Designing a minibinder against thioredoxin

The target is thioredoxin from Alteromonadales, possibly a single domain of it: MAFSMPRGKTITGPVIAQELLTRDAHFYDQYRRYIIDEQEISSLSRIDESYEFVVLFGTWCHDSVREVPRLIKLFERGNKKLQLIGVNTNKEADEKYHLRFTPTLIVYQHGHEIGRIVEKPNQTWTVDILDVISQREN

The starting minibinder is: ESAREKLIRSLAREAGVDPESVRLAVDLLETEEEIERYAEVSADFNRTDPAVLVRILREAFEFKEALQ

Predicted structure:
């Protein structure tokens, strides 16, 4: 019988990516194994600085373990800032986020939420982010 | 010399900062596996300048202080 790897400790509140990847072996393992498409990186890098990104996640959350390391690598390679906010199993966060599911990536422009991507992208993170931006501009 | 002491010395030398400042941040890393992961992630994120590694460590330290 195969054993599941233990989940890392719950992180609540803001965390920087290096701390998360250093402290949580499951996030680190997903990070190092993820092979990112250069087109995704270049497309993300062209998003202008008026857009800001926050991801709310749980270290206990299977979808977060899969997706957040991918976001970290994508944003690091694309030279874009990504704010990481951990939540407990009750998904308690500042009520301004209206969090329902993890992970949730929220896209802001000039401090105002213009859209969000819940749990996983429909296509890729970059494509889905660009769709959010395009819908706002149309 | 341990992996921890190697990391401290290398970062301090390349960043031009006091080893004790680096030691404080590195001491937040509890296991040899964490030290190895930190070094690999740091190289991947900050592949051009060890001084960035020191800034990231300081941010991690401040974050832990805010949680206390």
């Amino acid at each position: 019988m195969a054993f599941s790897m233990p989940r890392g400790k719950t992180i609540t509140g803001p965390v920087i990516a290096q701390e998360l990847l250093t402290r949580d072996a499951h996030f680190y393992d997903q990070y190092r194994r993820y092979i990112i498409d250069e087109q995704e990186i270049s497309s993300l890098s062209r998003i202008d600085e008026s857009y800001e990104f926050v991801v709310l996640f749980g270290t206990w959350c299977h979808d977060s373990v899969r997706e957040v390391p991918r976001l970290i690598k994508l944003f690091e390679r694309g030279n874009k800032k990504l704010q990481l906010i951990g939540v407990n199993t009750n998904k308690e966060a500042d009520e301004k986020y209206h969090l329902r599911f993890t992970p949730t990536l929220i896209v802001y422009q000039h401090g105002h939420e213009i859209g969000r991507i819940v749990e996983k992208p429909n296509q890729t993170w970059t494509v889905d982010i660009l769709d959010v931006i395009s819908q706002r501009e149309n | 010399e341990s992996a921890r002491e190697k990391l401290i010395r290398s970062l301090a030398r390349e960043a031009g900062v006091d080893p004790e400042s680096v030691r404080l941040a590195v001491d937040l890393l509890e296991t040899e596996e964490e030290i190895e992961r930190y070094a690999e992630v740091s190289a991947d994120f900050n592949r051009t300048d060890p001084a960035v590694l020191v800034r990231i460590l300081r941010e991690a330290f401040e974050f832990k202080e805010a949680l206390q």

All structures and outcomes here are computed predictions, untested by experiment.

Problem. I56, in the binder's fourth helix, makes no lasting contact with the target. What does I56M do?

Solution. The mutant scores level with the starting design, which remains the running best. The flexible methionine just grazes target Q18, and binder R47 is no longer close to the like-charged target R77. Neither change registers in the outcome.

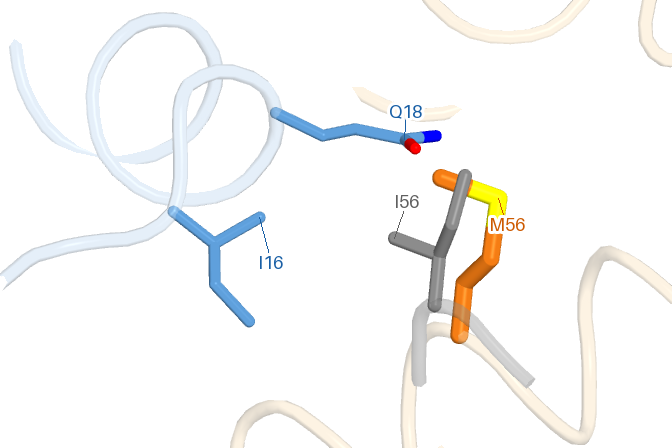
I56M near target I16 and Q18, with the old side chain gray, the new one orange and target residues blue. Only one of the repeated predictions is pictured each time, with dashes for its possible hydrogen bonds; only those that persist from model to model count as bonds in the text.

Problem. Binder E34, in the third helix, rests against target T22. How does E34Y fare?

Solution. It scores far below the running best. The mutant cannot be placed reliably on the target, so there are no new contacts to read. A rigid aromatic ring may be a poor fit where a flexible, charged side chain lay.

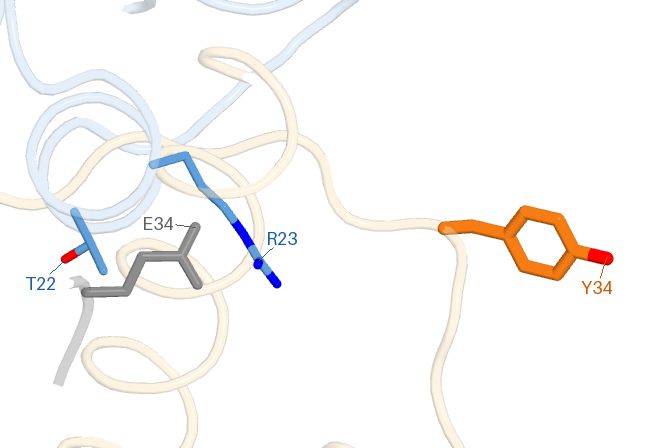
E34Y, laid onto the earlier pose, beside target T22 and R23.

Problem. What follows from K64S, which removes a positive charge from the binder's fourth helix?

Solution. The mutant scores about the same as the running best and is not kept. Neither lysine nor serine engages the target. Binder R47 again parts from target R77 with no evident benefit.

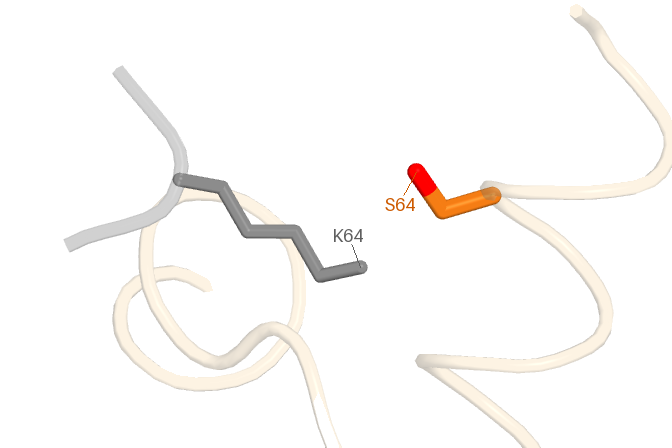
K64S, with the old binder laid onto the new pose and no target residue near enough to draw.

Problem. F63L trades an aromatic ring for a smaller aliphatic side chain in the same helix. Does it matter?

Solution. This mutant scores above the starting design and becomes the running best. Neither side chain has a stable target contact. Elsewhere, binder E40 loses its hydrogen bond to target Y28, and binder F45 loses touch with target Q18. These losses do not explain the gain; leucine may simply suit the binder's own fold.

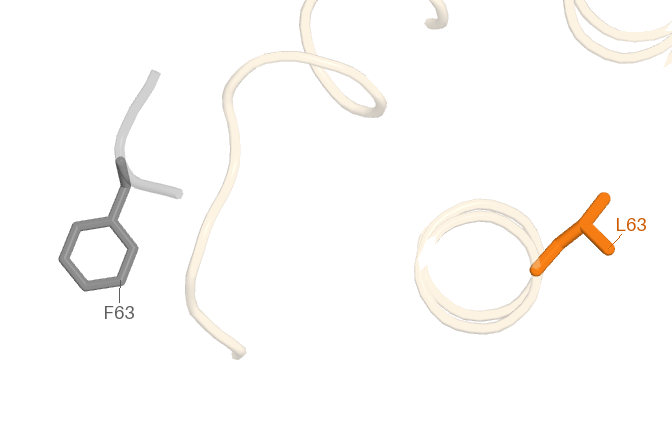
F63L, with the old binder laid onto the new pose and no target residue within range.

Problem. Binder Y38, in the third helix, lies against target Q18 and T22. What happens when Y38F removes its hydroxyl?

Solution. The mutant scores below the running best. Phenylalanine still meets both residues, but a backbone hydrogen bond with target Q18 disappears. Binder L28 gains contact with target T22 and binder S42 forms a hydrogen bond to target Q18, evidently without making up the difference. The more polar ring appears to suit this position.

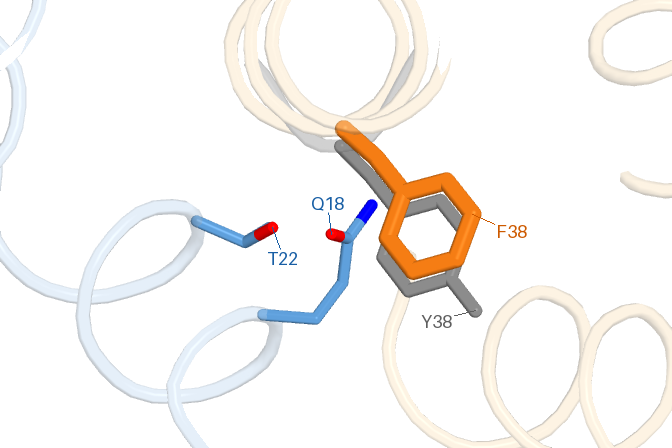
Y38F beside target Q18 and T22.

Problem. Binder E40 lies against target Y28, and binder R47 sits in a loop near the positive target R77. What if E40Q and R47M neutralize both binder residues?

Solution. The pair scores far below the running best, and its position on the target becomes uncertain. Removing a like-charge pairing might be expected to help, but a negative charge goes with it. We cannot tell which substitution does the damage.

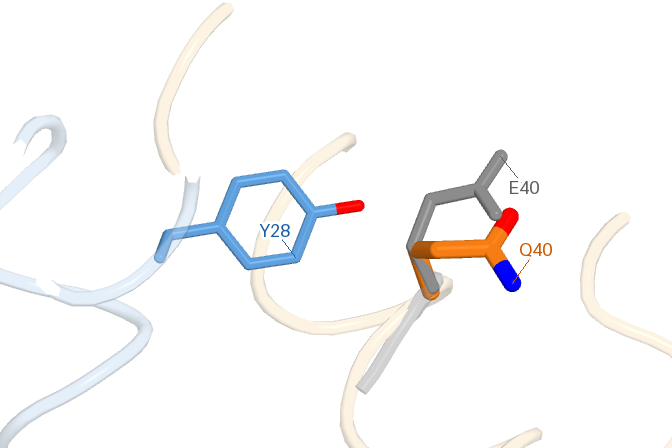
E40Q beside target Y28.

Problem. Binder V41, in the third helix, nestles among target Q18, L21 and Y28. What is the effect of the larger side chain in V41L?

Solution. V41L scores below the running best. Leucine keeps those neighbors and also reaches target T22 and Y31, but the binder shifts. Binder L28 loses a backbone hydrogen bond with target R23, while binder E34 and E40 come away from target T22 and Y28, respectively. The extra bulk probably displaces the helix, so added contact at one position costs contact at others.

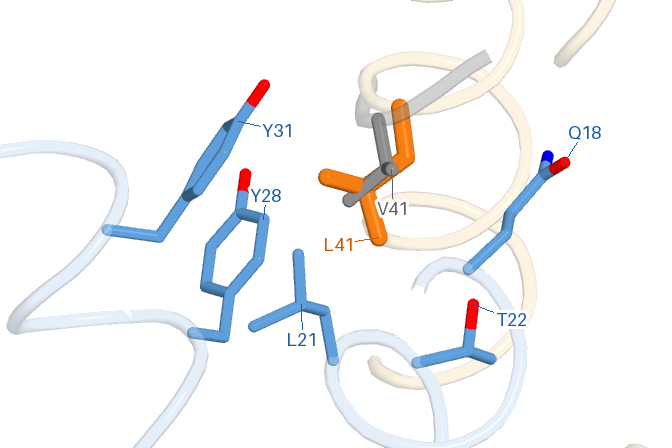
V41L among target Q18, L21, T22, Y28 and Y31.

Problem. Next door, binder S42 only brushes target Q18. Where does S42A land?

Solution. It scores above the running best and takes its place, carrying F63L along. Alanine touches target Q18 just as lightly, but the surroundings rearrange. Binder S21 and E40 gain backbone hydrogen bonds with target Q18 and Y28, respectively. Binder L28 settles against target T22 and gives up its bond with target R23, while binder E34 and R37 lose their packing against target T22. Alanine favors helices more than serine does, which may steady this stretch.

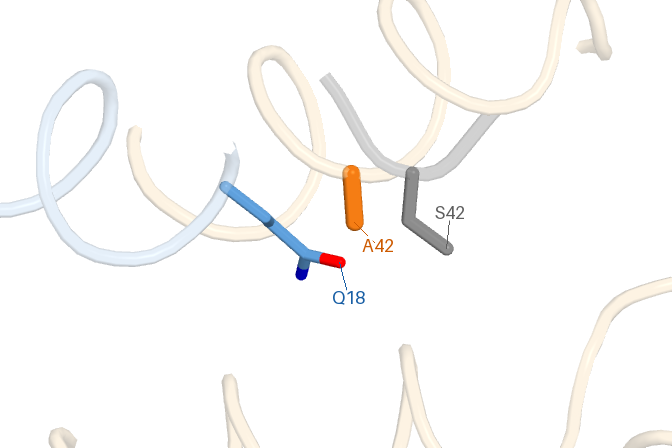
S42A beside target Q18.

Problem. Binder F45, in the third helix, covers target A17, Q18 and L21, while binder E40 has a backbone hydrogen bond with target Y28. What do E40K and F45H do together?

Solution. They score far below the running best, leaving no dependable model of the complex. Histidine puts a polar ring on a largely nonpolar patch, and lysine reverses a charge near a target surface that carries several arginines. Either could be responsible.

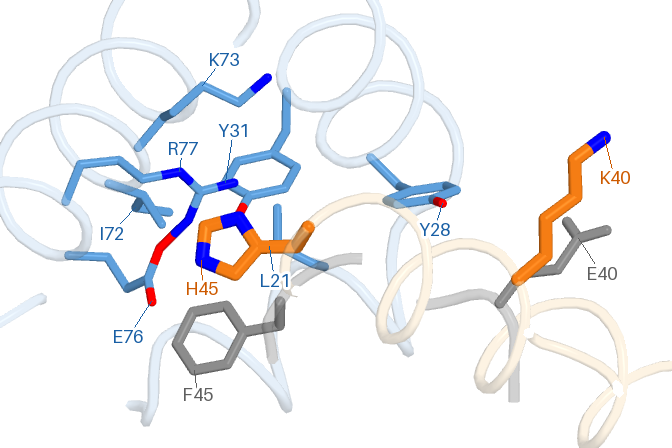
F45H and E40K, laid onto the earlier pose, near target L21, Y28, Y31, E76 and R77.

Problem. With S42A in place, binder Y38 leans only on target T22. How does Y38F do in this setting?

Solution. Here it scores far below the running best, and the binder finds no convincing placement. The tyrosine has no hydrogen bond to the target to lose, so the contacts do not explain the drop. Its hydroxyl may matter within the binder or in facing solvent.

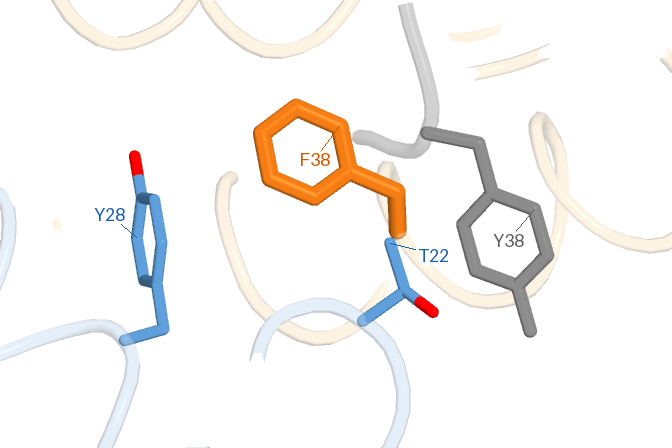
Y38F near target T22 and Y28.

Problem. V52E puts a charge in place of a small hydrophobic residue in the binder's fourth helix. What is the result?

Solution. The mutant scores far below the running best. Neither residue holds a target contact, yet the interface changes. Binder S21 loses its hydrogen bonds to target Q18, and binder L24 also leaves that residue. Binder R37 gains contact with target T22 and Y28, and binder Y38 with target Q18. Glutamate perhaps disturbs the binder's packing and draws its second helix away.

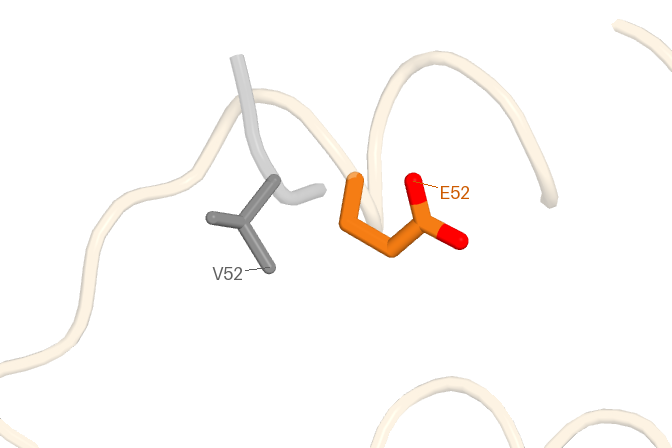
V52E, with no target residue close enough to show.

Problem. In the binder's second helix, S21 hydrogen-bonds to target Q18 and L28 spans target E19, T22 and R23. How do S21T and L28A fare together?

Solution. The double mutant scores below the running best. Threonine keeps the backbone hydrogen bond but not serine's side-chain bond, and alanine only skims target T22 and R23. Binder E40 also loses its backbone bond with target Y28, though binder F45 reaches target Y31 and binder N46 bonds to target Q18. Both substitutions thin the second helix's contacts, so either may contribute.

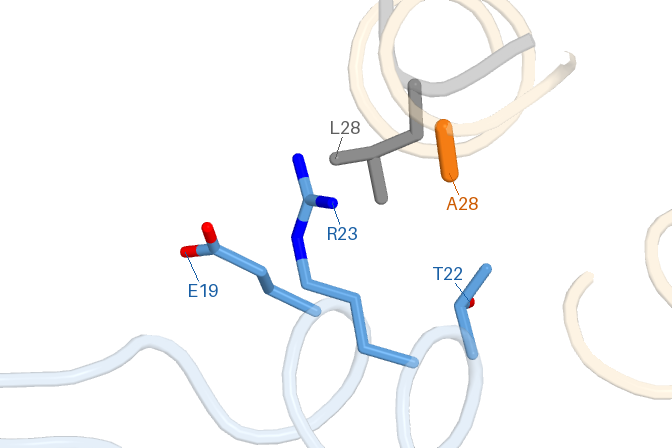
L28A beside target E19, T22 and R23.

Problem. E65L swaps a charge for a hydrophobic side chain near the end of the binder's fourth helix. What does that bring?

Solution. E65L scores above the running best and is carried forward with F63L and S42A. Neither residue engages the target, and the only interface change is the loss of the backbone hydrogen bond between binder E40 and target Y28. The contacts offer no explanation, though leucine could help the binder's helices hold together.

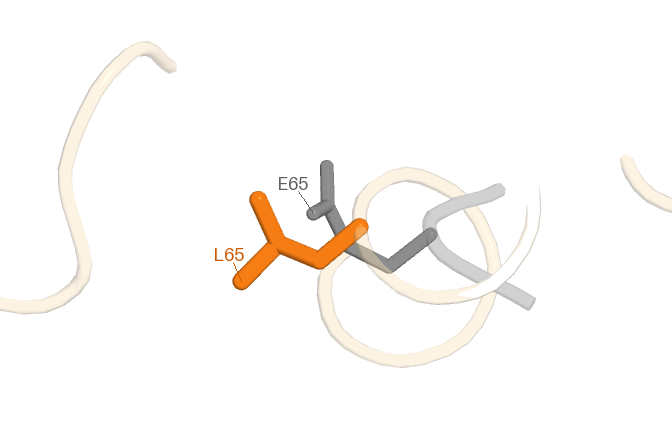
E65L, with no target residue near enough to draw.

Problem. Binder A60, also in the fourth helix, has no regular partner on the target. What does A60G change?

Solution. It scores far below the running best. The binder shifts, and glycine comes within glancing reach of target E19. Binder S21 loses its backbone bond with target Q18, binder V41 leaves target T22, and binder D44 loses its hydrogen bond to target Y28. New contacts from binder R37 and Y38 do not appear to compensate. Glycine tends to destabilize helices, so a looser scaffold is a plausible cause.

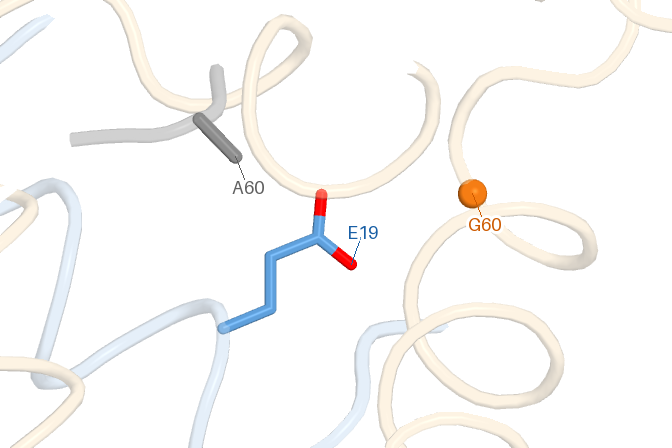
A60G near target E19, with the old binder laid onto the new pose.

Problem. S21Y enlarges the binder residue that hydrogen-bonds to target Q18, and E40K reverses the charge beside target Y28. How does the combination do?

Solution. It scores far below the running best, with no trustworthy docking arrangement. Tyrosine may be too large to reproduce serine's close bonding. Every mutant that replaces binder E40 has fallen sharply, but each carries another substitution, so the glutamate's role remains unproven.

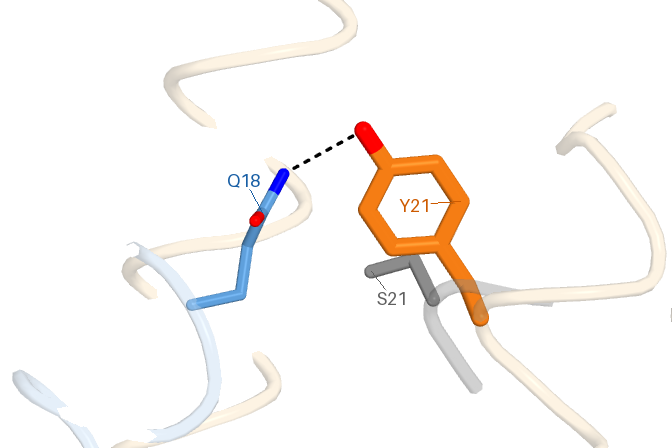
S21Y beside target Q18.

Problem. The running best now includes E65L, and binder Y38 still rests on target T22. What does Y38F do on this background?

Solution. Once more the mutant scores far below the running best and cannot be positioned with confidence. The contacts again supply no clear reason, but the preference for tyrosine holds on every background tested.

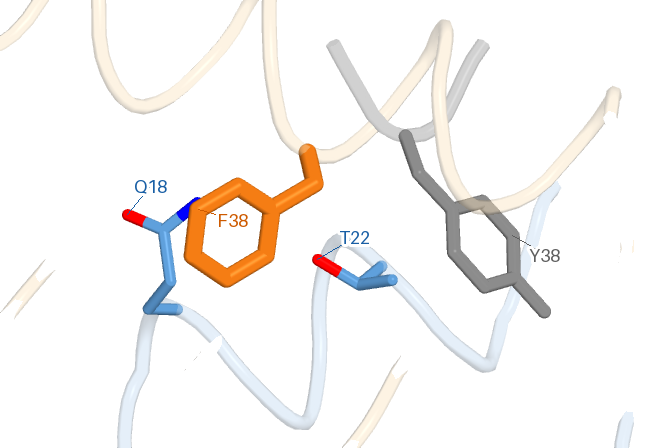
Y38F near target Q18 and T22.

Problem. D18S removes a charge from a binder loop, and L24I reshapes a second-helix side chain that lies against target Q18 and E19. What do they do together?

Solution. The mutant scores above the running best and replaces it. Isoleucine keeps leucine's contacts and adds the hydrophobic target I16, while binder position 18 has no lasting target contact before or after. The added nonpolar contact is a plausible reason, but neither substitution is tested alone.

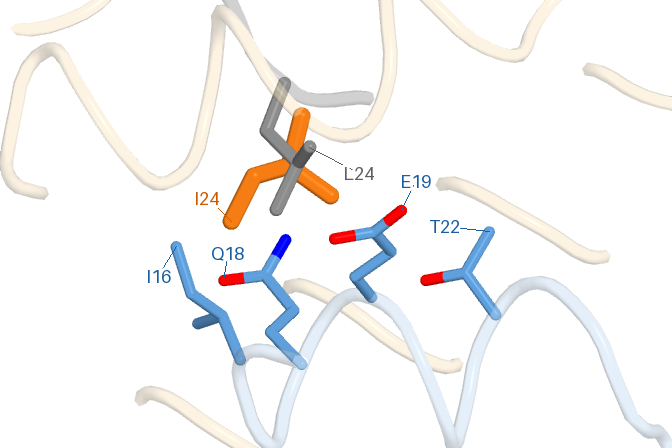
L24I among target I16, Q18, E19 and T22.

The overall best carries D18S, L24I, S42A, F63L and E65L, scores far above the starting design, and has a confidently predicted interface: ESAREKLIRSLAREAGVSPESVRIAVDLLETEEEIERYAEVAADFNRTDPAVLVRILREAFELKLALQ

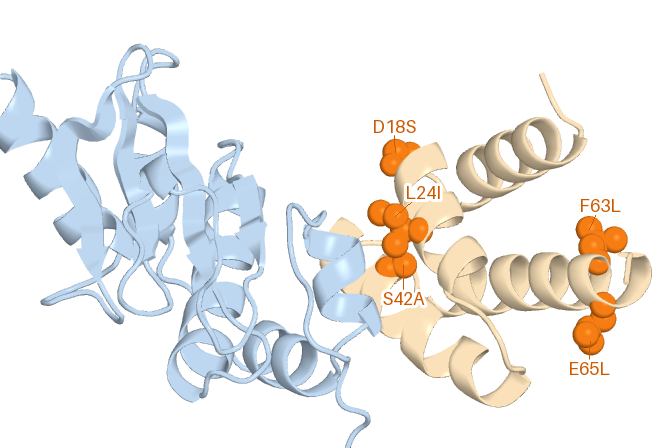
The final complex, with the target pale blue, the binder pale orange and side chains that differ from the start as orange spheres.

What does this target want from a binder? The predictions favor two helices laid over the target surface running from I16 to Y31. On the binder's second helix, they favor a small serine at 21 to hydrogen-bond with target Q18, isoleucine at 24 against target I16, Q18 and E19, and leucine at 28 against target T22 and R23, although these positions were only changed in paired substitutions.

On the third helix, the clearest preferences are tyrosine at 38 against target T22, a compact valine at 41 among target L21, T22 and Y28, and alanine at 42. Binder F45 supplies a nonpolar ring spanning target A17, Q18, L21, Y31 and E76. Binder R37 hydrogen-bonds to the backbone of target T22 and touches target P6, binder D44 hydrogen-bonds to target Y28, and binder E40 rests against that same ring. Binder R47 stays beside target R77 despite their like charges.

The predictions disfavor tyrosine at binder position 34, phenylalanine at 38 and the bulkier leucine at 41, and they suggest caution in replacing binder E40 or F45. Away from the interface, they favor leucine at binder positions 63 and 65 and count strongly against glutamate at 52 or glycine at 60, probably because the binder's fold has to hold its contacting helices in place.